The target is a peptidase inhibitor of family I36 from the Terrabacteria group, possibly a single domain of it: MNGILKKAVVGASMLAGIGIGLAAPAGASFSECDASRVCMWGNNDYNWLIGERASGGGLVNLTGDGNNQMDSWGNRTTRNAAGYGSTGGGGDCQTFQAGERDDNVASWNSDEVTSWKTNGGC

The starting binder is a nanobody (VHH) of 122 residues: QVQLVESGGGLVQPGGSLRLSCAASGFTSSIFAMGWYRQAPGKQRELVARFKTSGKTFYADSVKGRFTISGDNAKNTVYLQMNSLKPEDTAVYYCNALARDEEDPGRFDNYWGQGTQVTVSS

Here is the predicted structure of the unmutated complex.
Amino acid sequence: MNGILKKAVVGASMLAGIGIGLAAPAGASFSECDASRVCMWGNNDYNWLIGERASGGGLVNLTGDGNNQMDSWGNRTTRNAAGYGSTGGGGDCQTFQAGERDDNVASWNSDEVTSWKTNGGC
Amino acid sequence: QVQLVESGGGLVQPGGSLRLSCAASGFTSSIFAMGWYRQAPGKQRELVARFKTSGKTFYADSVKGRFTISGDNAKNTVYLQMNSLKPEDTAVYYCNALARDEEDPGRFDNYWGQGTQVTVSS
């Protein structure tokens, strides 16, 4: 098992923002979603990253531990994306609107995403 | 078999330091991110620090400037250096790894360690 971490964090990134100690809301981990990515988290407030994809990806199923876990999402791309309640794009669809985020999806959409795409909305 | 084994927890007085380690083994898929979460009694597990293979690091605001995440690729190990510890840092600290399945690119698997107790009290 090589390369679990490609680079030690000894570099400059550990010093960014040092000394400011700003109080932030729970879930200040939205910044974990890289620019130009669509991200899903398994808890509210962007807590527990479960998926991250570039725009333009076709429909894929979630078959691992993140399946049916999404409670928050963010779309840092210029295209809509979508999550679906069943495999293969089945079931209810929720659009992850370009440039938007949701820190606590409505209860009817909570823990529902089983497949998703990043090449368009519903 | 994938394993994440935490160590380095213990009892420390306020203002003290601890260094947590998480040794990873058995991964056959690509590690996307590793990090530390913590859970205090009666609370939800929360992100403390995360290191992504892109080189980016992320810290909860409550620990910025006091905690540093780093890694050692040769040992497949991630570390959390915790300085200036406060009683509110008391929790079980869990190592987490997010891996992407090369054969099912929509699948992201979360792996959790067993946790290591950190207690900050006089």
């Amino acid at each position: 098992m090589n390369g679990i971490l490609k680079k030690a964090v000894v570099g400059a990134s550990m010093l960014a923002g040092i000394g400011i100690g700003l109080a932030a809301p729970a879930g200040a981990s939205f910044s974990e979603c890289d620019a130009s990515r669509v991200c899903m988290w398994g808890n509210n407030d962007y807590n527990w990253l479960i998926g991250e994809r570039a725009s333009g990806g076709g429909l894929v199923n979630l078959t691992g531990d993140g399946n049916n876990q999404m409670d928050s999402w963010g779309n840092r791309t210029t295209r809509n994306a979508a999550g679906y309640g069943s495999t293969g794009g089945g079931g209810d669809c929720q659009t992850f609107q370009a440039g938007e985020r949701d820190d606590n999806v409505a209860s009817w959409n909570s823990d529902e995403v089983t497949s998703w795409k990043t090449n368009g909305g519903c | 078999q994938v394993q994440l084994v935490e160590s380095g927890g213990g009892l420390v007085q306020p203002g003290g330091s601890l260094r947590l380690s998480c040794a990873a083994s058995g991964f056959t898929s690509s590690i996307f991110a590793m990090g530390w979460y913590r859970q205090a009694p009666g609370k939800q597990r929360e992100l403390v620090a995360r290191f992504k293979t892109s080189g980016k690091t992320f810290y909860a605001d409550s620990v910025k400037g006091r905690f540093t995440i780093s890694g050692d690729n040769a040992k497949n190990t991630v570390y959390l250096q915790m300085n200036s510890l406060k009683p509110e840092d008391t929790a079980v600290y869990y190592c987490n790894a997010l891996a992407r399945d090369e054969e099912d690119p929509g699948r992201f698997d979360n792996y959790w360690g067993q946790g290591t107790q950190v207690t900050v009290s006089s």

The site on the target includes an acidic patch (helix residue E32, loop residue D34 and strand residue E52), a largely nonpolar stretch from W48 to G51, and a strand running into a loop at T63 to D65. The binder's CDR2 faces the acids, CDR3 meets the other two regions, and framework Y37 rests against target W48.

Residues are numbered sequentially along each chain, without an antibody scheme. All structures are predicted, and every outcome comes from scoring their interfaces rather than from measurement. The starting design is the first baseline.

## Round 1: positions 51 and 52

F51→M with K52→G, both in CDR2, ranks lower than the baseline. F51 has no stable target contact, but K52 forms salt bridges with target D34 and E52 and hydrogen-bonds to the E32 backbone. The variant cannot be placed reliably. Losing the lysine is the likelier cause, though neither substitution is isolated.

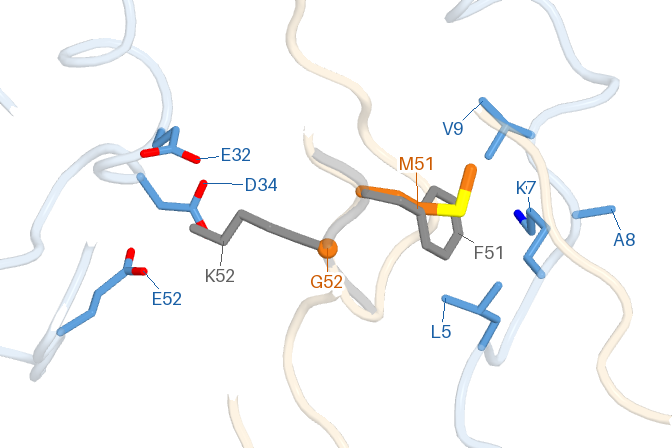
K52→G and F51→M on the baseline pose near target E32, D34 and E52, with old side chains gray, new ones orange and target residues blue. Dashes in these pictures mark polar contacts in a single prediction; the text goes by what most predictions agree on, which may be fewer bonds.

## Round 2: positions 51 and 109

The pair F51→R and D109→H is computed to be unfavorable. D109, in CDR3, lies near target D65, so removing its charge might seem to relieve repulsion. Yet no dependable pose emerges, and the contacts do not reveal which substitution is responsible.

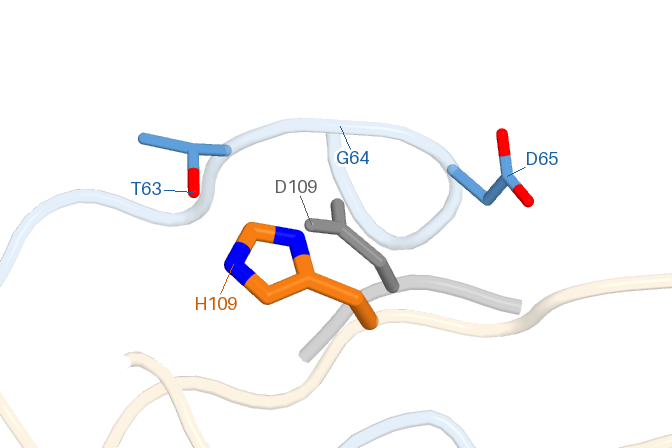
D109→H beside target T63, G64 and D65.

## Round 3: positions 28 and 104

T28→V in CDR1 with D104→Y in CDR3 is expected to hurt. T28 makes no lasting contact, whereas D104 hydrogen-bonds to target T63. A bulky tyrosine may not reproduce that bond, but the variant's placement is uncertain and valine could also contribute.

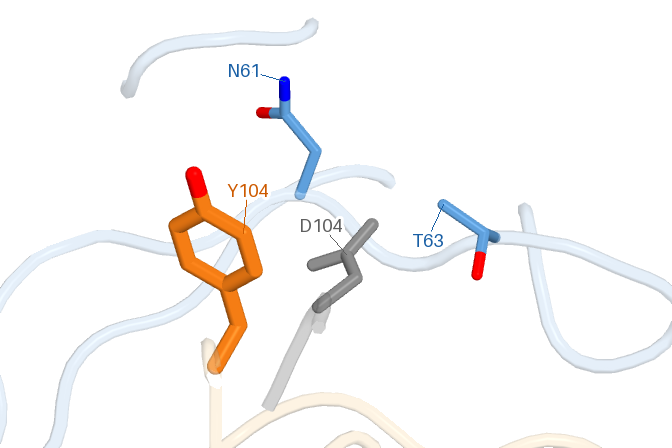
D104→Y near target N61 and T63.

## Round 4: position 110

N110→Y is inferior by the score. This CDR3 asparagine both lies against target W48 and hydrogen-bonds to it. With tyrosine, the model finds no convincing pose, suggesting that a large ring cannot stand in for the compact amide.

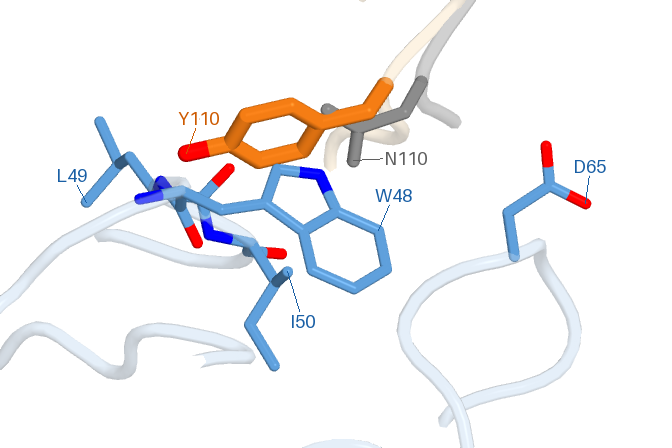
N110→Y on the baseline pose, with target W48, L49, I50 and D65.

## Round 5: position 109

On its own, D109→L ranks lower. Leucine removes the like-charge pairing with target D65, but the complex becomes poorly defined. The position may need a polar side chain more than it needs relief from repulsion.

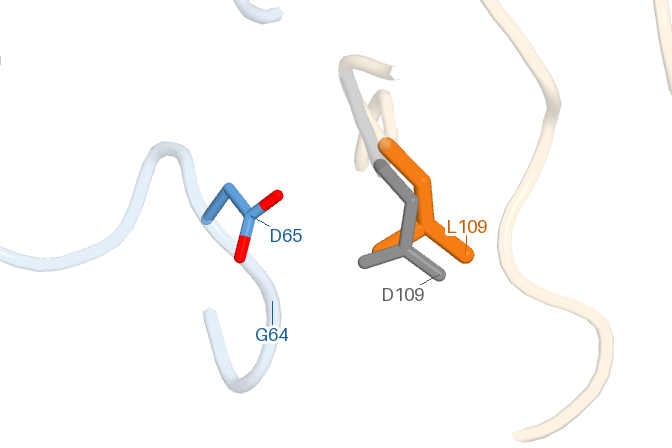
D109→L on the baseline pose beside target G64 and D65.

## Round 6: position 57

T57→S leaves the score about unchanged. The pose shifts, but neither side chain at this CDR2 position consistently touches the target. The starting design remains the baseline.

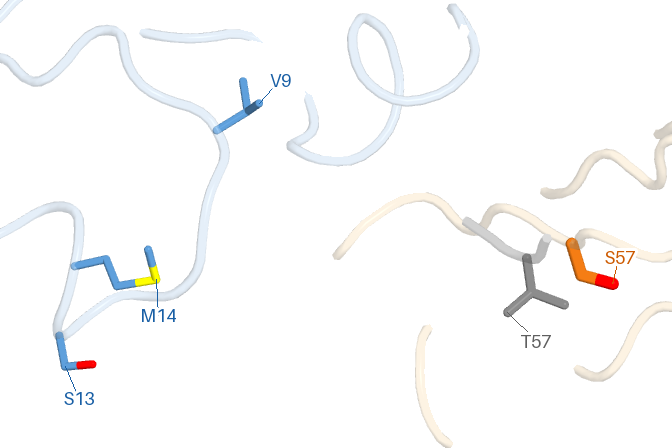
T57→S with target V9, S13 and M14.

## Round 7: position 100

R100→E, a charge reversal in CDR3, is computed to be favorable and enters the baseline. Neither residue contacts the target steadily. However, the pose shifts and the loop's backbone gains hydrogen bonds: P105 to target R53, G106 to target W116, and F108 to the backbone of target T63. The benefit appears indirect, perhaps arising from a change in the loop's preferred shape.

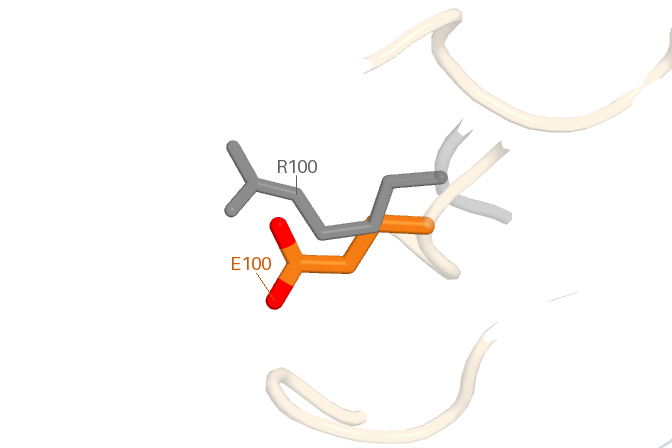
R100→E, with no target residue close enough to draw.

## Round 8: positions 106 and 107

Together, G106→N and R107→Y rank far lower than the new baseline. The G106 backbone bonds to target W116, while R107 only grazes target V60, N61 and T63. The variant has no reliable pose. Glycine may permit a backbone shape that asparagine disfavors, although the tyrosine's effect cannot be separated.

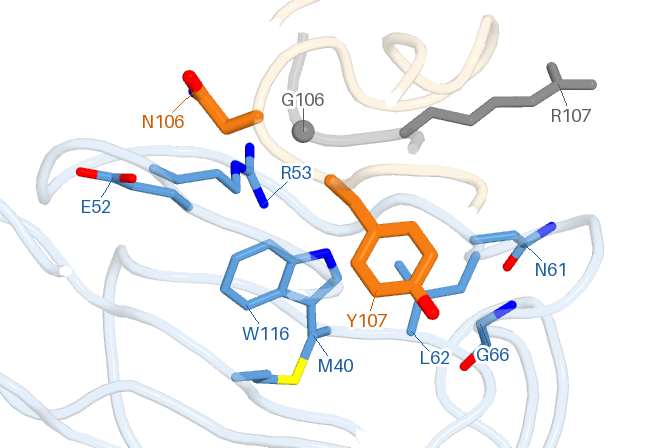
G106→N and R107→Y on the baseline pose near target R53, N61, L62 and W116.

## Round 9: position 56

K56→R is computed to be roughly neutral and is not kept. In a shifted pose, this CDR2 arginine preserves lysine's salt bridge to target D34 and also packs against it. Either positive side chain seems to serve.

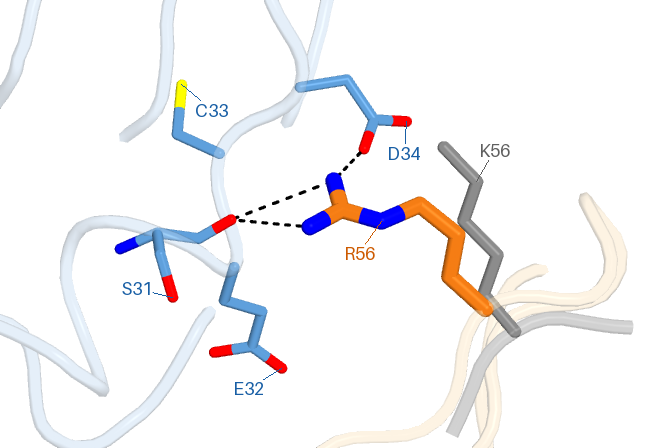
K56→R near target S31 to D34, with the old binder laid onto the new pose.

## Round 10: positions 98 and 109

Combining L98→E with D109→G is expected to hurt greatly. In CDR3, L98 packs against target L49 and I50, and D109 now hydrogen-bonds to target T63. Putting a charge against nonpolar residues and deleting a bonding side chain could each explain why the variant lacks a trustworthy pose.

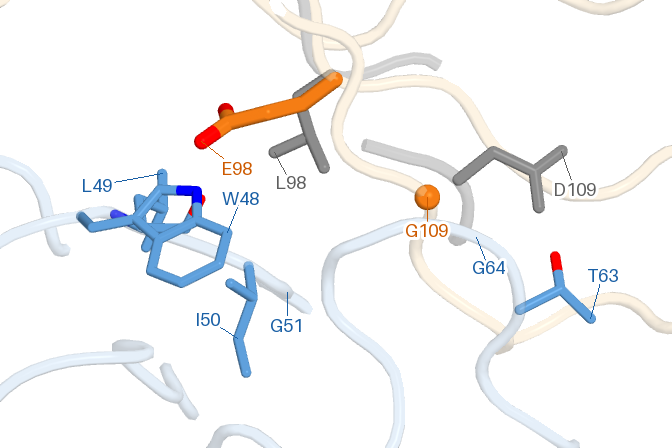
L98→E and D109→G on the baseline pose, with target W48 to G51, T63 and G64.

## Round 11: positions 29 and 56

S29→F with K56→R is superior by the score, and both carry forward. The pose shifts, and F29 in CDR1 brushes target T63, where serine had no stable contact. R56 keeps the salt bridge to target D34, packs against it and hydrogen-bonds to the target's S31 backbone. Since K56→R alone is neutral, F29 seems to matter, by itself or with R56, though its faint contact hardly explains why.

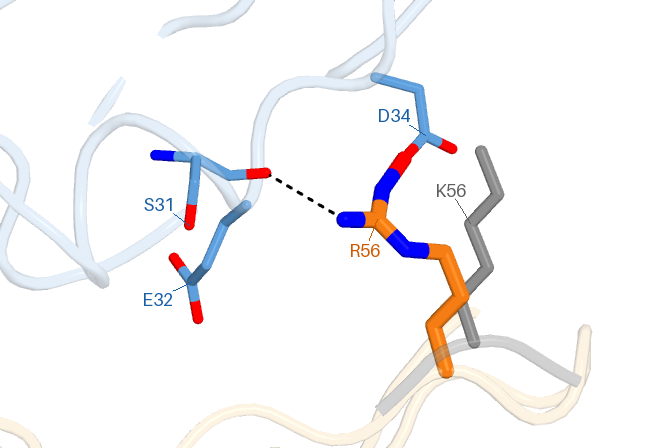
K56→R beside target S31, E32 and D34.

## Round 12: positions 52 and 98

K52→G with L98→F is computed to be strongly unfavorable, and no clear pose results. Glycine removes the charge that bridges target D34 and E52, while a rigid phenyl ring may crowd target L49 and I50, where leucine fits. Either could account for the loss.

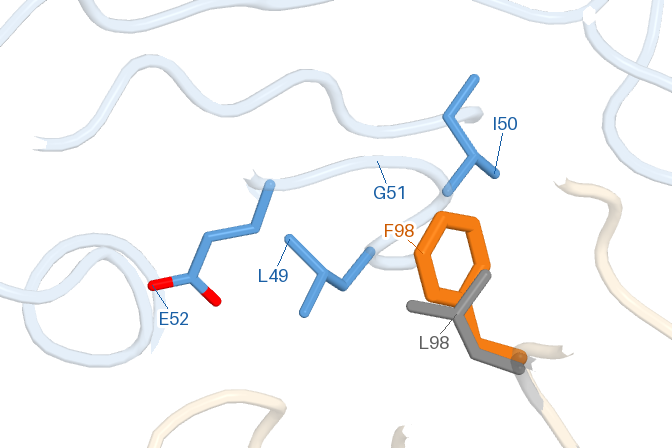
L98→F on the baseline pose beside target L49 to E52.

## Round 13: positions 98 and 109

L98→M with D109→E is expected to help, and both join the baseline. Methionine retains leucine's packing with target L49 and I50 and extends it to G51. E109 only lightly touches target T63, giving up aspartate's hydrogen bond, while R107 gains packing against target V60. A flexible nonpolar chain at 98 may follow this surface better, but the credit belongs to the pair.

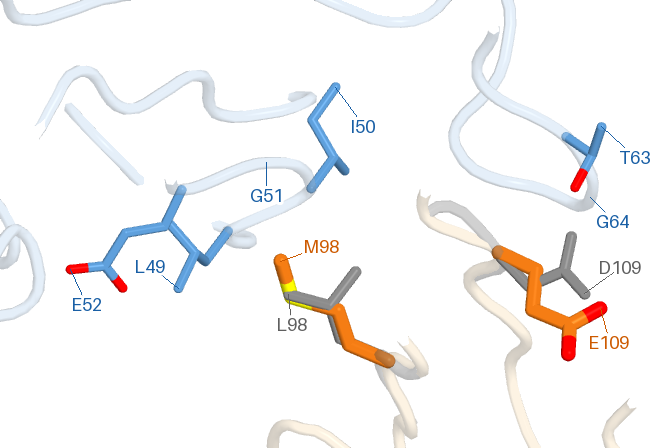
L98→M and D109→E with target L49 to E52, T63 and G64.

## Round 14: positions 32 and 100

The variant carrying F32→L and E100→P ranks far lower. The binder's F32, in CDR1, rests against target E52, which E100 scarcely reaches. Leucine loses the flat aromatic face, and proline constrains the CDR3 backbone. Both are plausible costs, but the new pose is too uncertain to interpret.

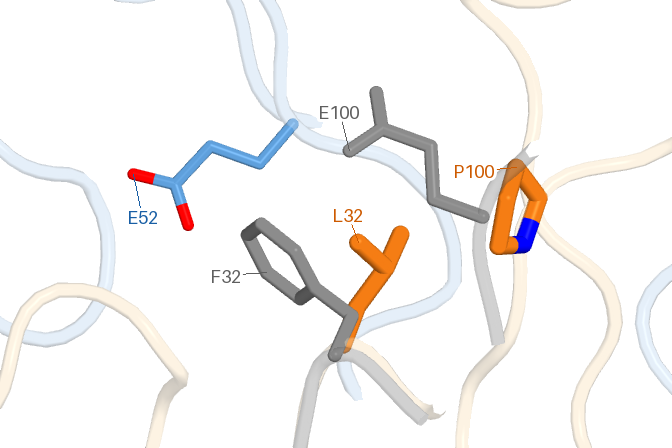
F32→L and E100→P on the baseline pose near target E52.

## Round 15: positions 100 and 110

E100→Y with N110→G is markedly inferior by the score. E100 has little contact to lose, but N110 packs against target W48 and hydrogen-bonds to it and to the backbones of L49 and D65. The variant cannot be positioned with confidence. Loss of the amide is a likely cause, consistent with round 4, though tyrosine may add to it.

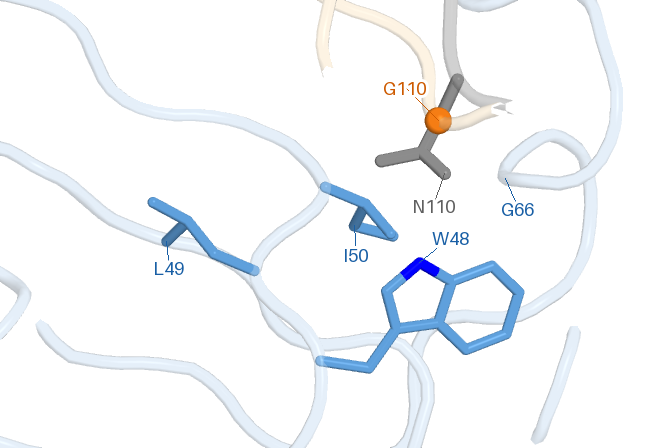
N110→G on the baseline pose with target W48, L49, I50 and G66.

## Round 16: positions 52 and 111

K52→Q with Y111→F is expected to hurt severely, and leaves the pose unresolved. Glutamine can hydrogen-bond but cannot replace lysine's salt bridges to target D34 and E52. Y111, in CDR3, lies against target G64, and phenylalanine keeps its ring. The lost charge is therefore the stronger suspect, although the missing hydroxyl may also matter.

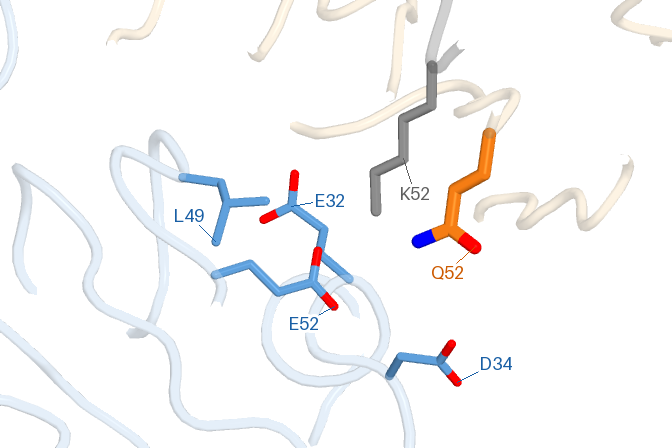
K52→Q among target E32, D34, L49 and E52.

## Round 17: position 106

G106→A ranks far lower, despite adding only a methyl group. The backbone bond to target W116 disappears and the pose shifts. The backbones of binder L47 and P105 also lose their bonds to target N47 and R53, respectively, and M98 no longer packs against target G51. Glycine's small size or backbone freedom probably lets CDR3 seat itself.

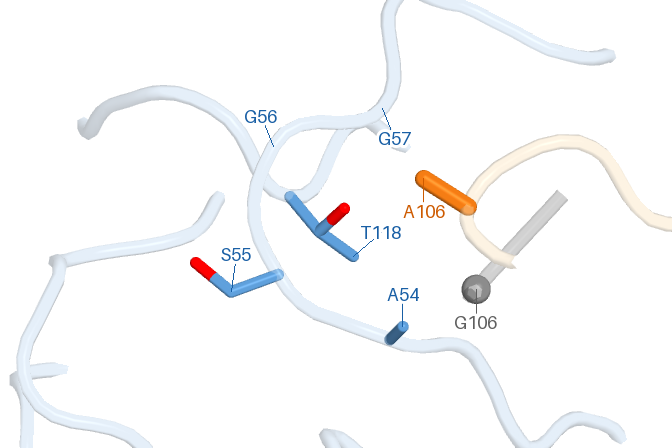
G106→A near target A54 to G57 and T118, with the old binder laid onto the new pose.

## The resulting design

The best design carries S29→F, K56→R, L98→M, R100→E and D109→E. It ranks far higher than the start, and its interface is predicted with confidence.

Its sequence is: QVQLVESGGGLVQPGGSLRLSCAASGFTFSIFAMGWYRQAPGKQRELVARFKTSGRTFYADSVKGRFTISGDNAKNTVYLQMNSLKPEDTAVYYCNAMAEDEEDPGRFENYWGQGTQVTVSS

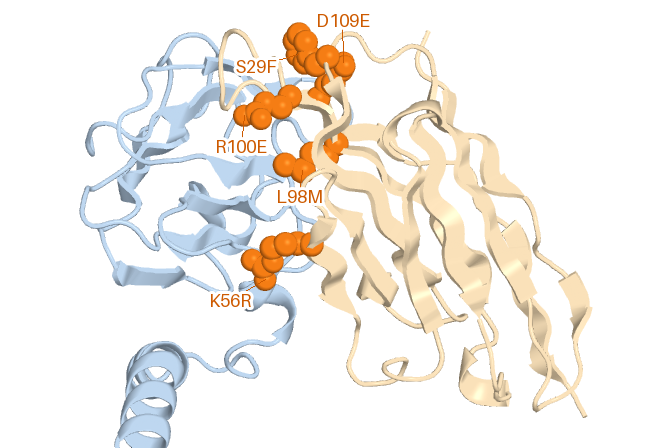
The final complex, with the target pale blue, the binder pale orange and side chains that differ from the start as orange spheres.

The predictions favor positive charge facing the target's acidic patch: R50, K52, and lysine or arginine at binder position 56, flanked by aromatic F32 and F58. Against target L49 to G51, they favor a nonaromatic, hydrophobic side chain at 98, methionine in the best design. Target W48 is met by the compact amide of N110 and the framework rings of Y37 and W112.

In CDR3, the favored design keeps glycine at 106, packs F108 against target G51, E52, L62 and W116, and carries acidic residues at 100 and 109 despite their sparse contacts. The predictions argue against enlarging G106, replacing N110 or placing leucine at 109. On the less certain evidence of paired substitutions, they also discourage neutralizing K52, putting a charge or ring at 98, and putting proline or tyrosine at 100.